The site on the crossover junction endodeoxyribonuclease RuvC from Chloroflexota poses a mixed chemical problem. Methionine, valine and tryptophan side chains offer nonpolar surface to cover, but they lie among glutamines and backbone groups that need hydrogen-bond partners once water is displaced. The partner considered here is a helical minibinder of 94 residues. All structures and binding outcomes below come from computation, not from measurement.

Target sequence: MRAGGELPEPRSASLPLRVLGIDPGLAVTGYAIVDERGQGGTLVTSGTVKSTTKMARADRLGRIFDATRALIEEFAPHEVAIEQQYVGDNVRSAMVVGEARAAAMVAASISGLPVFEFAPRSVKESVTGWGAAPKQQVAQMVLVALGLTDVSGPLDVTDAAAIALARIADARIEIAMARR

Starting binder sequence: DNKEELKEYLKDQARKWLLLLGMNENSDDELLIKLIDYVEKNLKKIAKKIAKLSGDSSVSSSSVGGLGGKSTSEVKKALKKIAKKFISILDKIQ

This is the structural model for those sequences.
Amino acid sequence: MRAGGELPEPRSASLPLRVLGIDPGLAVTGYAIVDERGQGGTLVTSGTVKSTTKMARADRLGRIFDATRALIEEFAPHEVAIEQQYVGDNVRSAMVVGEARAAAMVAASISGLPVFEFAPRSVKESVTGWGAAPKQQVAQMVLVALGLTDVSGPLDVTDAAAIALARIADARIEIAMARR
Amino acid sequence: DNKEELKEYLKDQARKWLLLLGMNENSDDELLIKLIDYVEKNLKKIAKKIAKLSGDSSVSSSSVGGLGGKSTSEVKKALKKIAKKFISILDKIQ
């Protein structure tokens, strides 16, 4: 179902896999670009895309689209990894997250990049080994995986990095399976 | 699905579980108990997959039991020993 679930020519053998992780949200979309390295990764860049209700919704979505394309152009990631939305009791919140997610996905697709999707529990399990891990434990394991000792930044940035690391972990397994 | 995937998964998971156990050894007892139960349950799942792949039922979930009630130090030691044993068994499968 996912377009580009295979990696026909994502990278040369001499370069690490580079993944753009996206934690979507209309008001705040977190992003992190992570290069595969050893048991974890190297953080290339991270940040947030912010908007407010003073902007028309279409313009807020356009901002996410434009920022995602700009990141792809500047940093040349091989893949995009994005978190699936959770549909709970608040359907309107889920729809807004879904719109933000779609803007990022379209930007990736138009740029020719494969998109990998992750349920929140899968990201937590991938990063910490424990799908029910509390948020602070997830954040600390992200720091460990990136070789960072302390970071003062929004959880949206560490969440985006977690998503990228989850994809890198999957890719590492794929490589091991191919080597049999 | 295959032995290489399971071996890499086990190595990665054991490393992460050891880190989590260290981070939580001085925290809320309830959180630590939940983490240890999760580790034991997942090691039992891995043992069942290894038994299926190897055709050797001697690798059973009972070889993992008894983590509950141990100190964090003892759980970490047991985890390292179990992971090494499982990897050794997987390396023998052709």

The binder's first helix lies across target residues S126 to W130 and Q137 to V144, with its N-terminal end near target M177. Its second helix gathers around target W130. Q39 and all residues numbered above 100 belong to the target, and the others named belong to the binder. Each mutant is made from, and compared with, the working design, initially the starting sequence.

The first mutant is R15E+K16L, and its predicted effect is strongly negative. In the working design, R15 hydrogen-bonds to target Q39, while K16 bonds to the backbone of S126 and lies against V127, T128, G129 and M141. The pair removes two positive charges and adds a negative one. The mutant cannot be placed reliably on the target, and the loss cannot be divided between the changes.

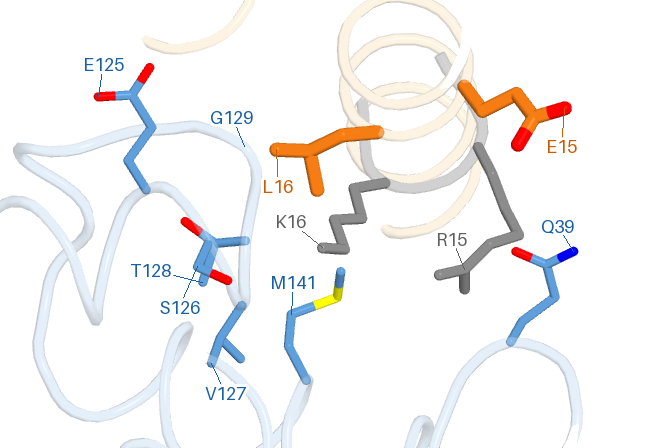
R15E+K16L overlaid on the earlier pose near target Q39, S126 and M141, with old side chains gray, new ones orange and target residues blue. Throughout, dashed lines are the polar contacts of just the one model drawn; the text follows the consensus of the predictions, so the two can differ.

For M23Y, the predicted effect is strongly negative. The flexible methionine on the first helix fits against target Q140, M141 and V144. A rigid tyrosine ring may be unable to follow that surface, though no dependable pose emerges to show it.

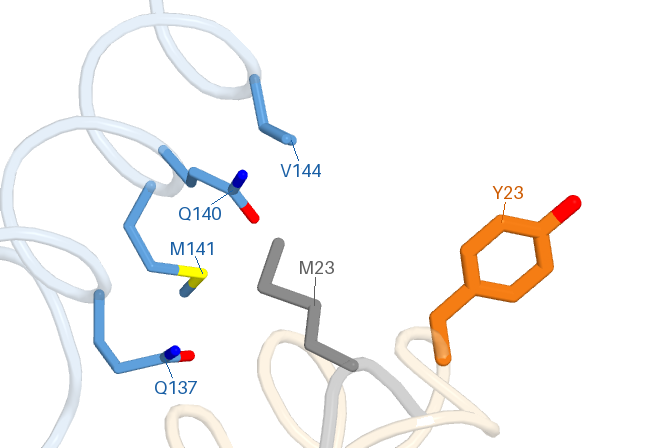
M23Y overlaid on the earlier pose, with target Q137, Q140, M141 and V144.

R15N+N24I has a strongly negative predicted effect and no settled binding mode. Asparagine has less reach toward target Q39 than arginine, and isoleucine cannot reproduce the hydrogen bond from N24 to target Q137. Either loss could matter.

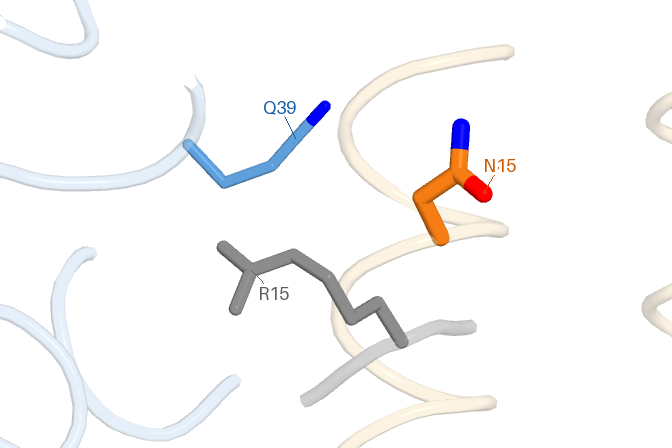
R15N from this pair, overlaid on the earlier pose beside target Q39.

With E5T, the predicted effect is positive. Near the start of the first helix, E5 rests on target M177, whereas the smaller, uncharged threonine rests on A176. Elsewhere, L20 and M23 gain contact with Q137 and Y38 bonds to the G129 backbone, while R15 leaves Q39 and L20 leaves M141. The gain may therefore reflect a resettling of the whole binder. This mutant becomes the working design.

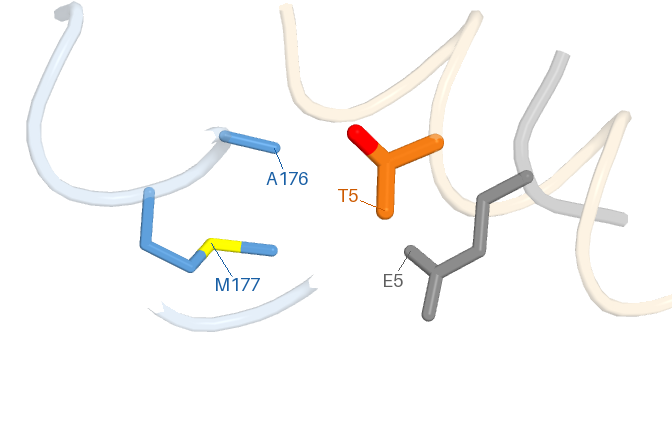
E5T beside target A176 and M177, with the old binder overlaid on the new pose.

K16L alone gives a strongly negative predicted effect, with no trustworthy pose. Leucine is as nonpolar as the lysine stem that lies on target V127, T128 and M141, but it has no amino group to offer the S126 backbone. That bond, near the end of a target helix where carbonyls lack partners, plausibly anchors the binder.

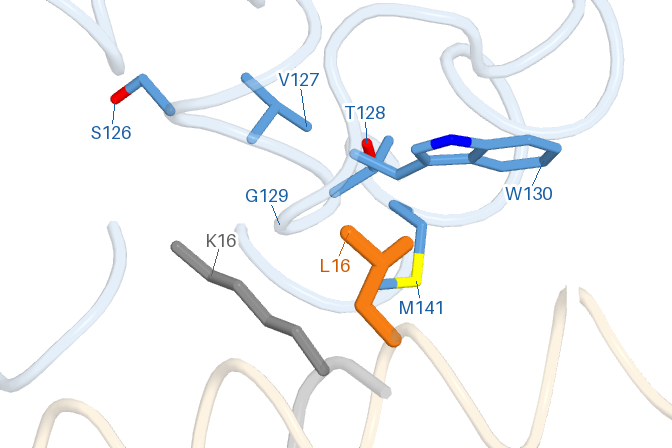
K16L overlaid on the earlier pose, with target S126 to W130 and M141.

The predicted effect of E4D+L19M is positive. Position 4 has no consistent target contact as either acid. L19 touches target M141, and the longer methionine reaches V144 as well. L20 also regains M141, while N2 loses M177. Better coverage of this nonpolar patch is a reasonable explanation, although M19 is not tested separately. Both changes are carried forward.

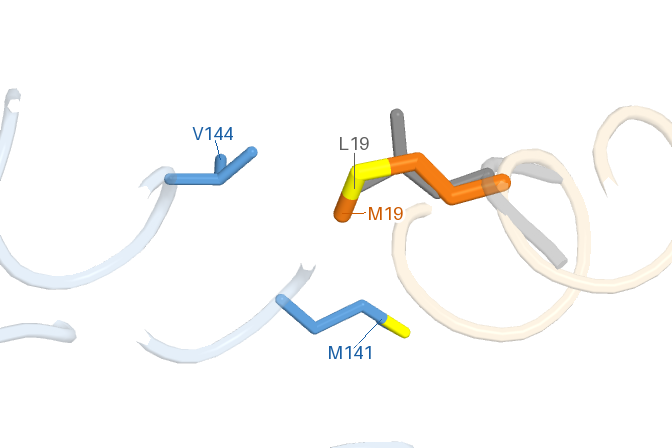
L19M beside target M141 and V144.

Y38H+S73K brings a positive predicted effect. On the second helix, histidine keeps the tyrosine's contact with target W130 and its bond to the G129 backbone, but gives up a bond to E125. Position 73, on the third helix, has no lasting target contact before or after. The contacts do not explain the gain, and both changes enter the working design.

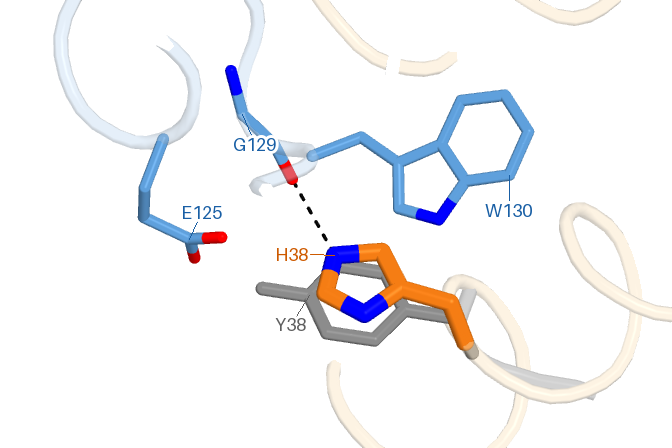
Y38H beside target E125, G129 and W130.

For D1M, the predicted effect is neutral. The aspartate at the binder's N-terminus makes no regular target contact, and methionine only grazes target I173, probably burying too little to matter. D1 stays.

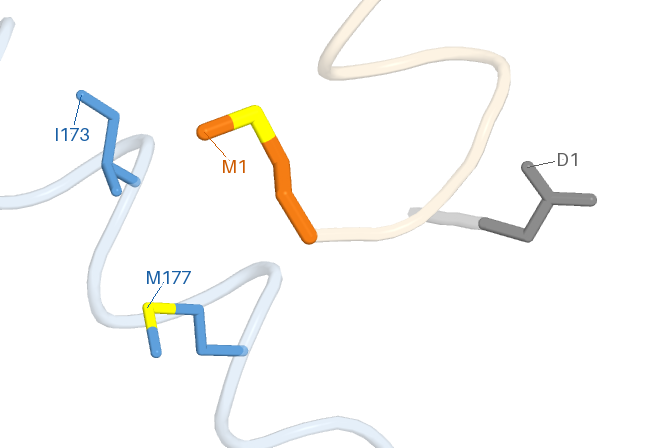
D1M near target I173 and M177, with the old binder overlaid on the new pose.

T5L is essentially neutral in its predicted effect. Threonine sits against target A176, while the larger leucine only brushes it, and Y9 loses contact with I173. Extra nonpolar bulk seems to add nothing here, and T5 is retained.

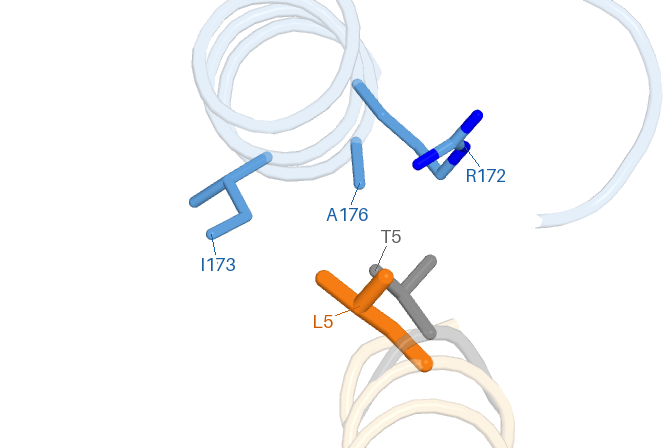
T5L beside target R172, I173 and A176.

With L10A+R15N, the predicted effect is negative. Neither position holds a consistent target contact in the working design or the mutant, yet T5 loses A176 and Y9 loses I173. The cause may be indirect: alanine could weaken the binder's internal packing, and asparagine favors a helix less than arginine does.

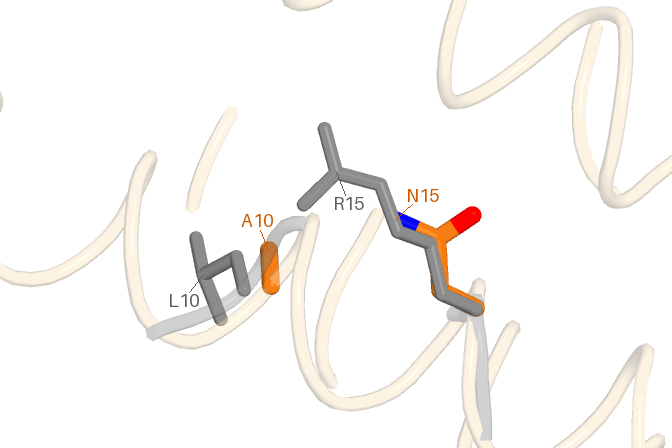
L10A+R15N, with no target residue close enough to be drawn.

The predicted effect of K16R+L35H is strongly negative, and the mutant finds no clear placement. Arginine keeps the charge of K16 but presents a broad, flat group where a compact one bonds to target S126. On the second helix, histidine replaces a leucine lying on target W130 with a more polar ring. Either change could be responsible.

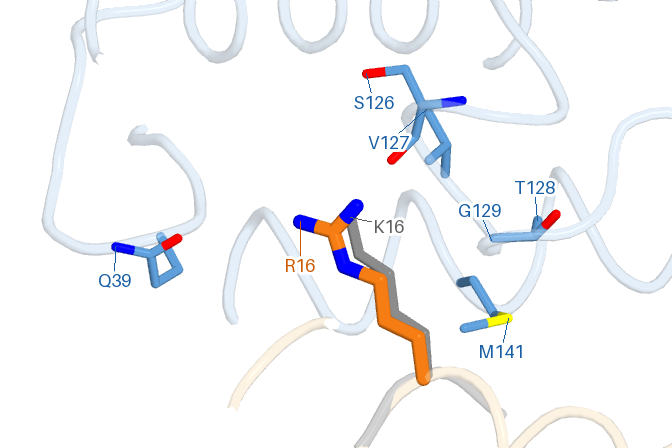
K16R overlaid on the earlier pose, with target Q39, S126 to G129 and M141.

K16F has a strongly negative predicted effect. Phenylalanine cannot donate the hydrogen bond to target S126, and its ring is much wider than the lysine stem running past V127, T128 and M141. No convincing complex is obtained.

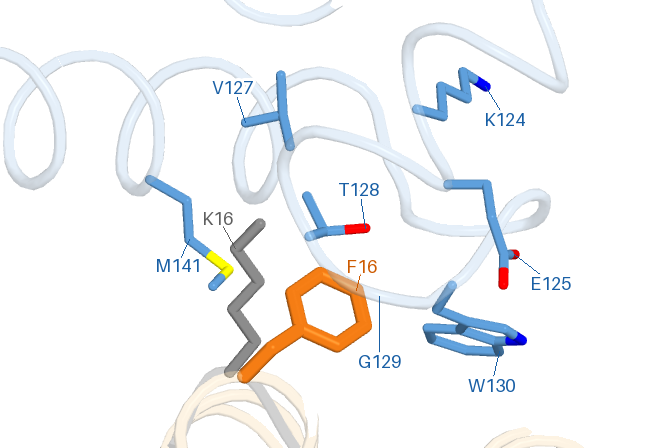
K16F overlaid on the earlier pose, with target residues including V127, T128 and M141.

For N24I+K34D, the predicted effect is strongly negative, leaving the pose uncertain. Isoleucine again removes the amide that bonds to target Q137, and aspartate reverses the charge of a lysine that only skims target W130. Both mutants containing N24I fare poorly, which casts suspicion on it, but each carries a second change.

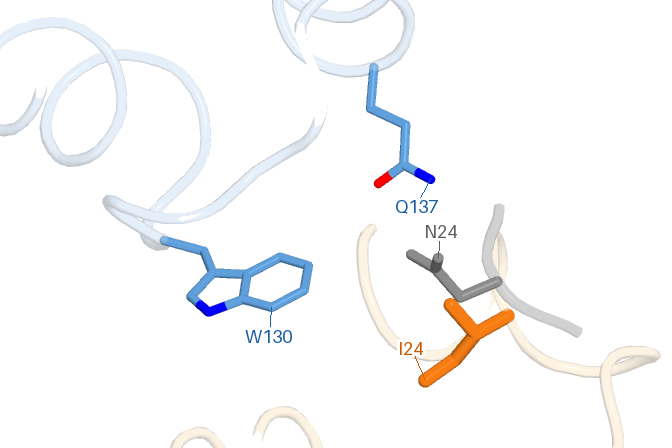
N24I overlaid on the earlier pose, with target W130 and Q137.

T5Q+H38D has a negative predicted effect. Glutamine trades the contact with target A176 for a glancing one with M177. Aspartate still touches target W130 and hydrogen-bonds to it, but lacks the histidine's bond to the G129 backbone. K34 gains contact with W130, while Y9 loses I173 and D12 loses Q39. The new contacts apparently do not repay the losses, and neither change can be singled out.

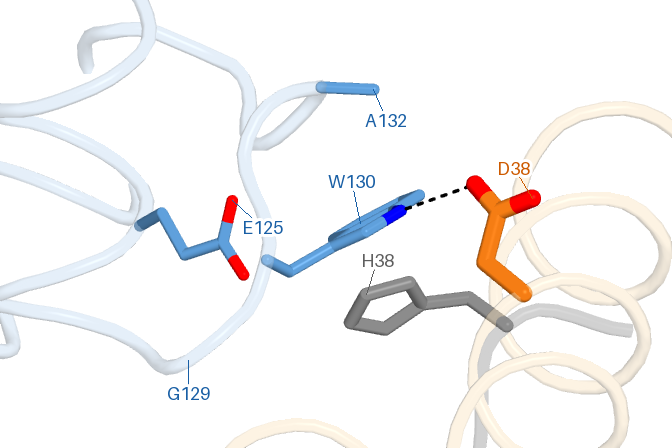
H38D beside target E125, G129, W130 and A132.

L31T+E40Q leaves the predicted effect about neutral. L31, on the second helix, covers target W130 and P134, whereas threonine makes only light contact with W130. Position 40 has no steady partner on the target either way. The leucine's coverage seems dispensable, unless E40Q compensates, and the working design is unchanged.

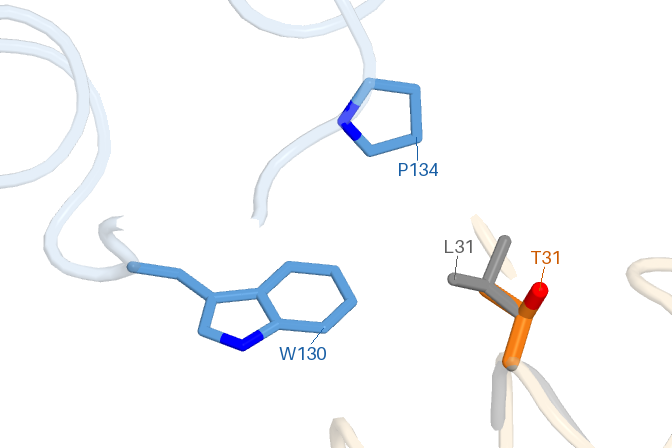
L31T beside target W130 and P134.

With K16Y, the predicted effect is strongly negative, and no reliable pose results. Tyrosine can donate a hydrogen bond, but from a bulky, uncharged ring. The site formed by target S126, V127, T128 and M141 appears to need lysine's shape or charge as well as a donor.

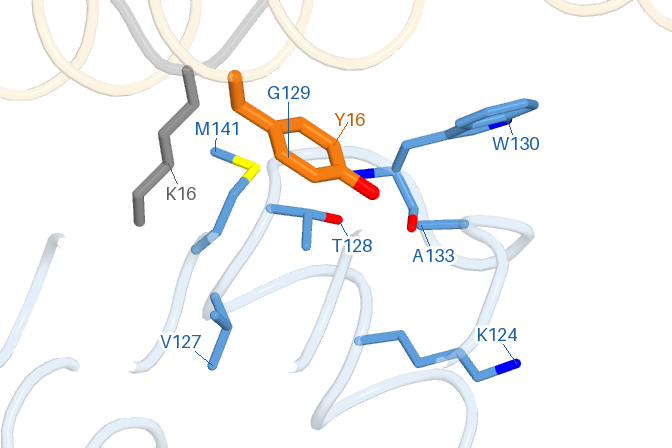
K16Y overlaid on the earlier pose, with target residues including V127, T128 and M141.

The predicted effect of K16L+K34R is strongly negative, again without a defined binding mode. Leucine removes the bond to target S126, and arginine conserves the charge at the fringe of target W130. K16L alone is similarly damaging, so this says little about R34 beyond its failure to compensate.

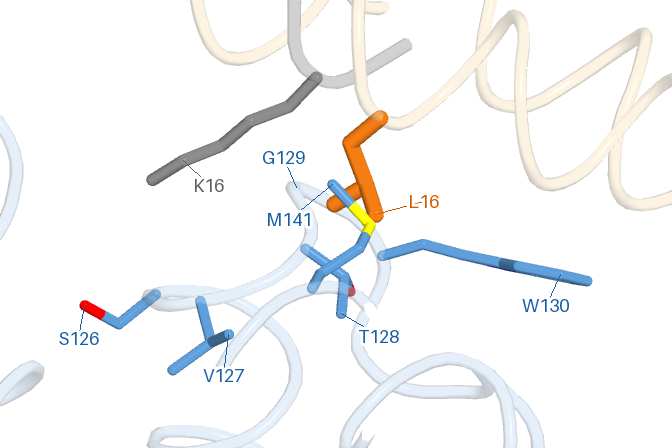
K16L from this pair, overlaid on the earlier pose with target S126 to W130 and M141.

M19W produces a strongly negative predicted effect. Tryptophan touches the same target residues as methionine, M141 and V144, so the contacts alone do not explain it. Since leucine and methionine are both accommodated, the large, rigid indole may simply fit this patch poorly.

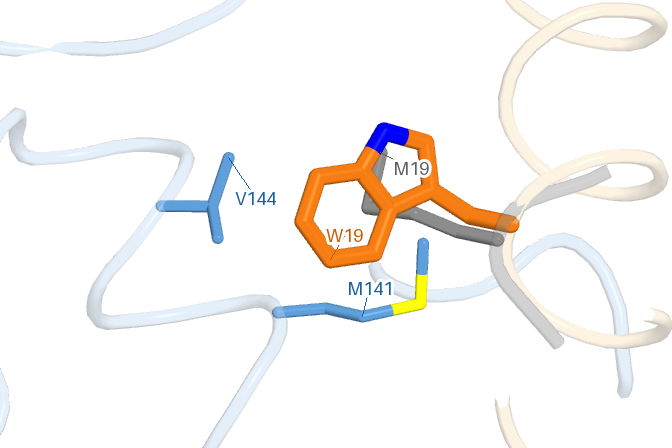
M19W beside target M141 and V144.

The best design overall carries E4D+E5T+L19M+Y38H+S73K. Its predicted binding is far better than that of the starting design, and its interface is modelled with confidence.

Final binder sequence: DNKDTLKEYLKDQARKWLMLLGMNENSDDELLIKLIDHVEKNLKKIAKKIAKLSGDSSVSSSSVGGLGGKSTKEVKKALKKIAKKFISILDKIQ

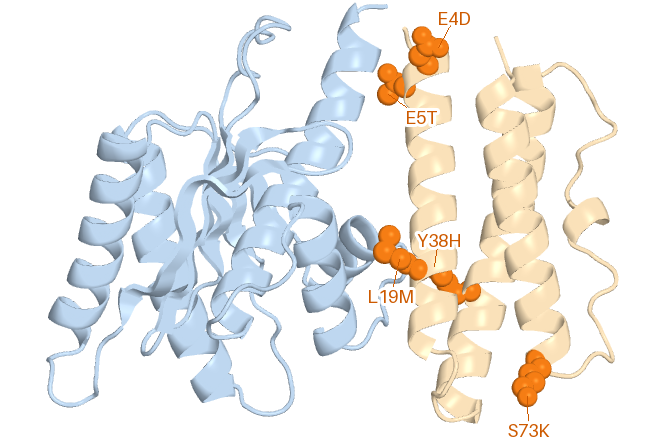
The final complex, with the target pale blue, the binder pale orange and side chains that differ from the start as orange spheres.

The predictions favor, most clearly, a lysine at binder position 16, bonded to the target's S126 backbone with its stem against V127, T128 and M141. Leucine, phenylalanine and tyrosine are all poor substitutes, and arginine fares badly in its one paired test. The target surface around M141 favors flexible, nonpolar side chains, with methionine at 19 and 23 and L20 alongside. Tryptophan at 19 and tyrosine at 23 are best avoided. An amide at 24 to pair with target Q137 also appears worth keeping, though that evidence comes from paired changes.

Around target G129 and W130, the favored model has W17 and H38 bonding to the G129 backbone, with L20, L31, L35 and H38 against the tryptophan. Position 31 seems tolerant of a smaller residue, while histidine at 35 and aspartate at 38 occur only in poorer double mutants. Near target A176, the predictions prefer uncharged threonine at position 5 to glutamate, with leucine doing about as well, and they show no benefit from a nonpolar residue at the N-terminus.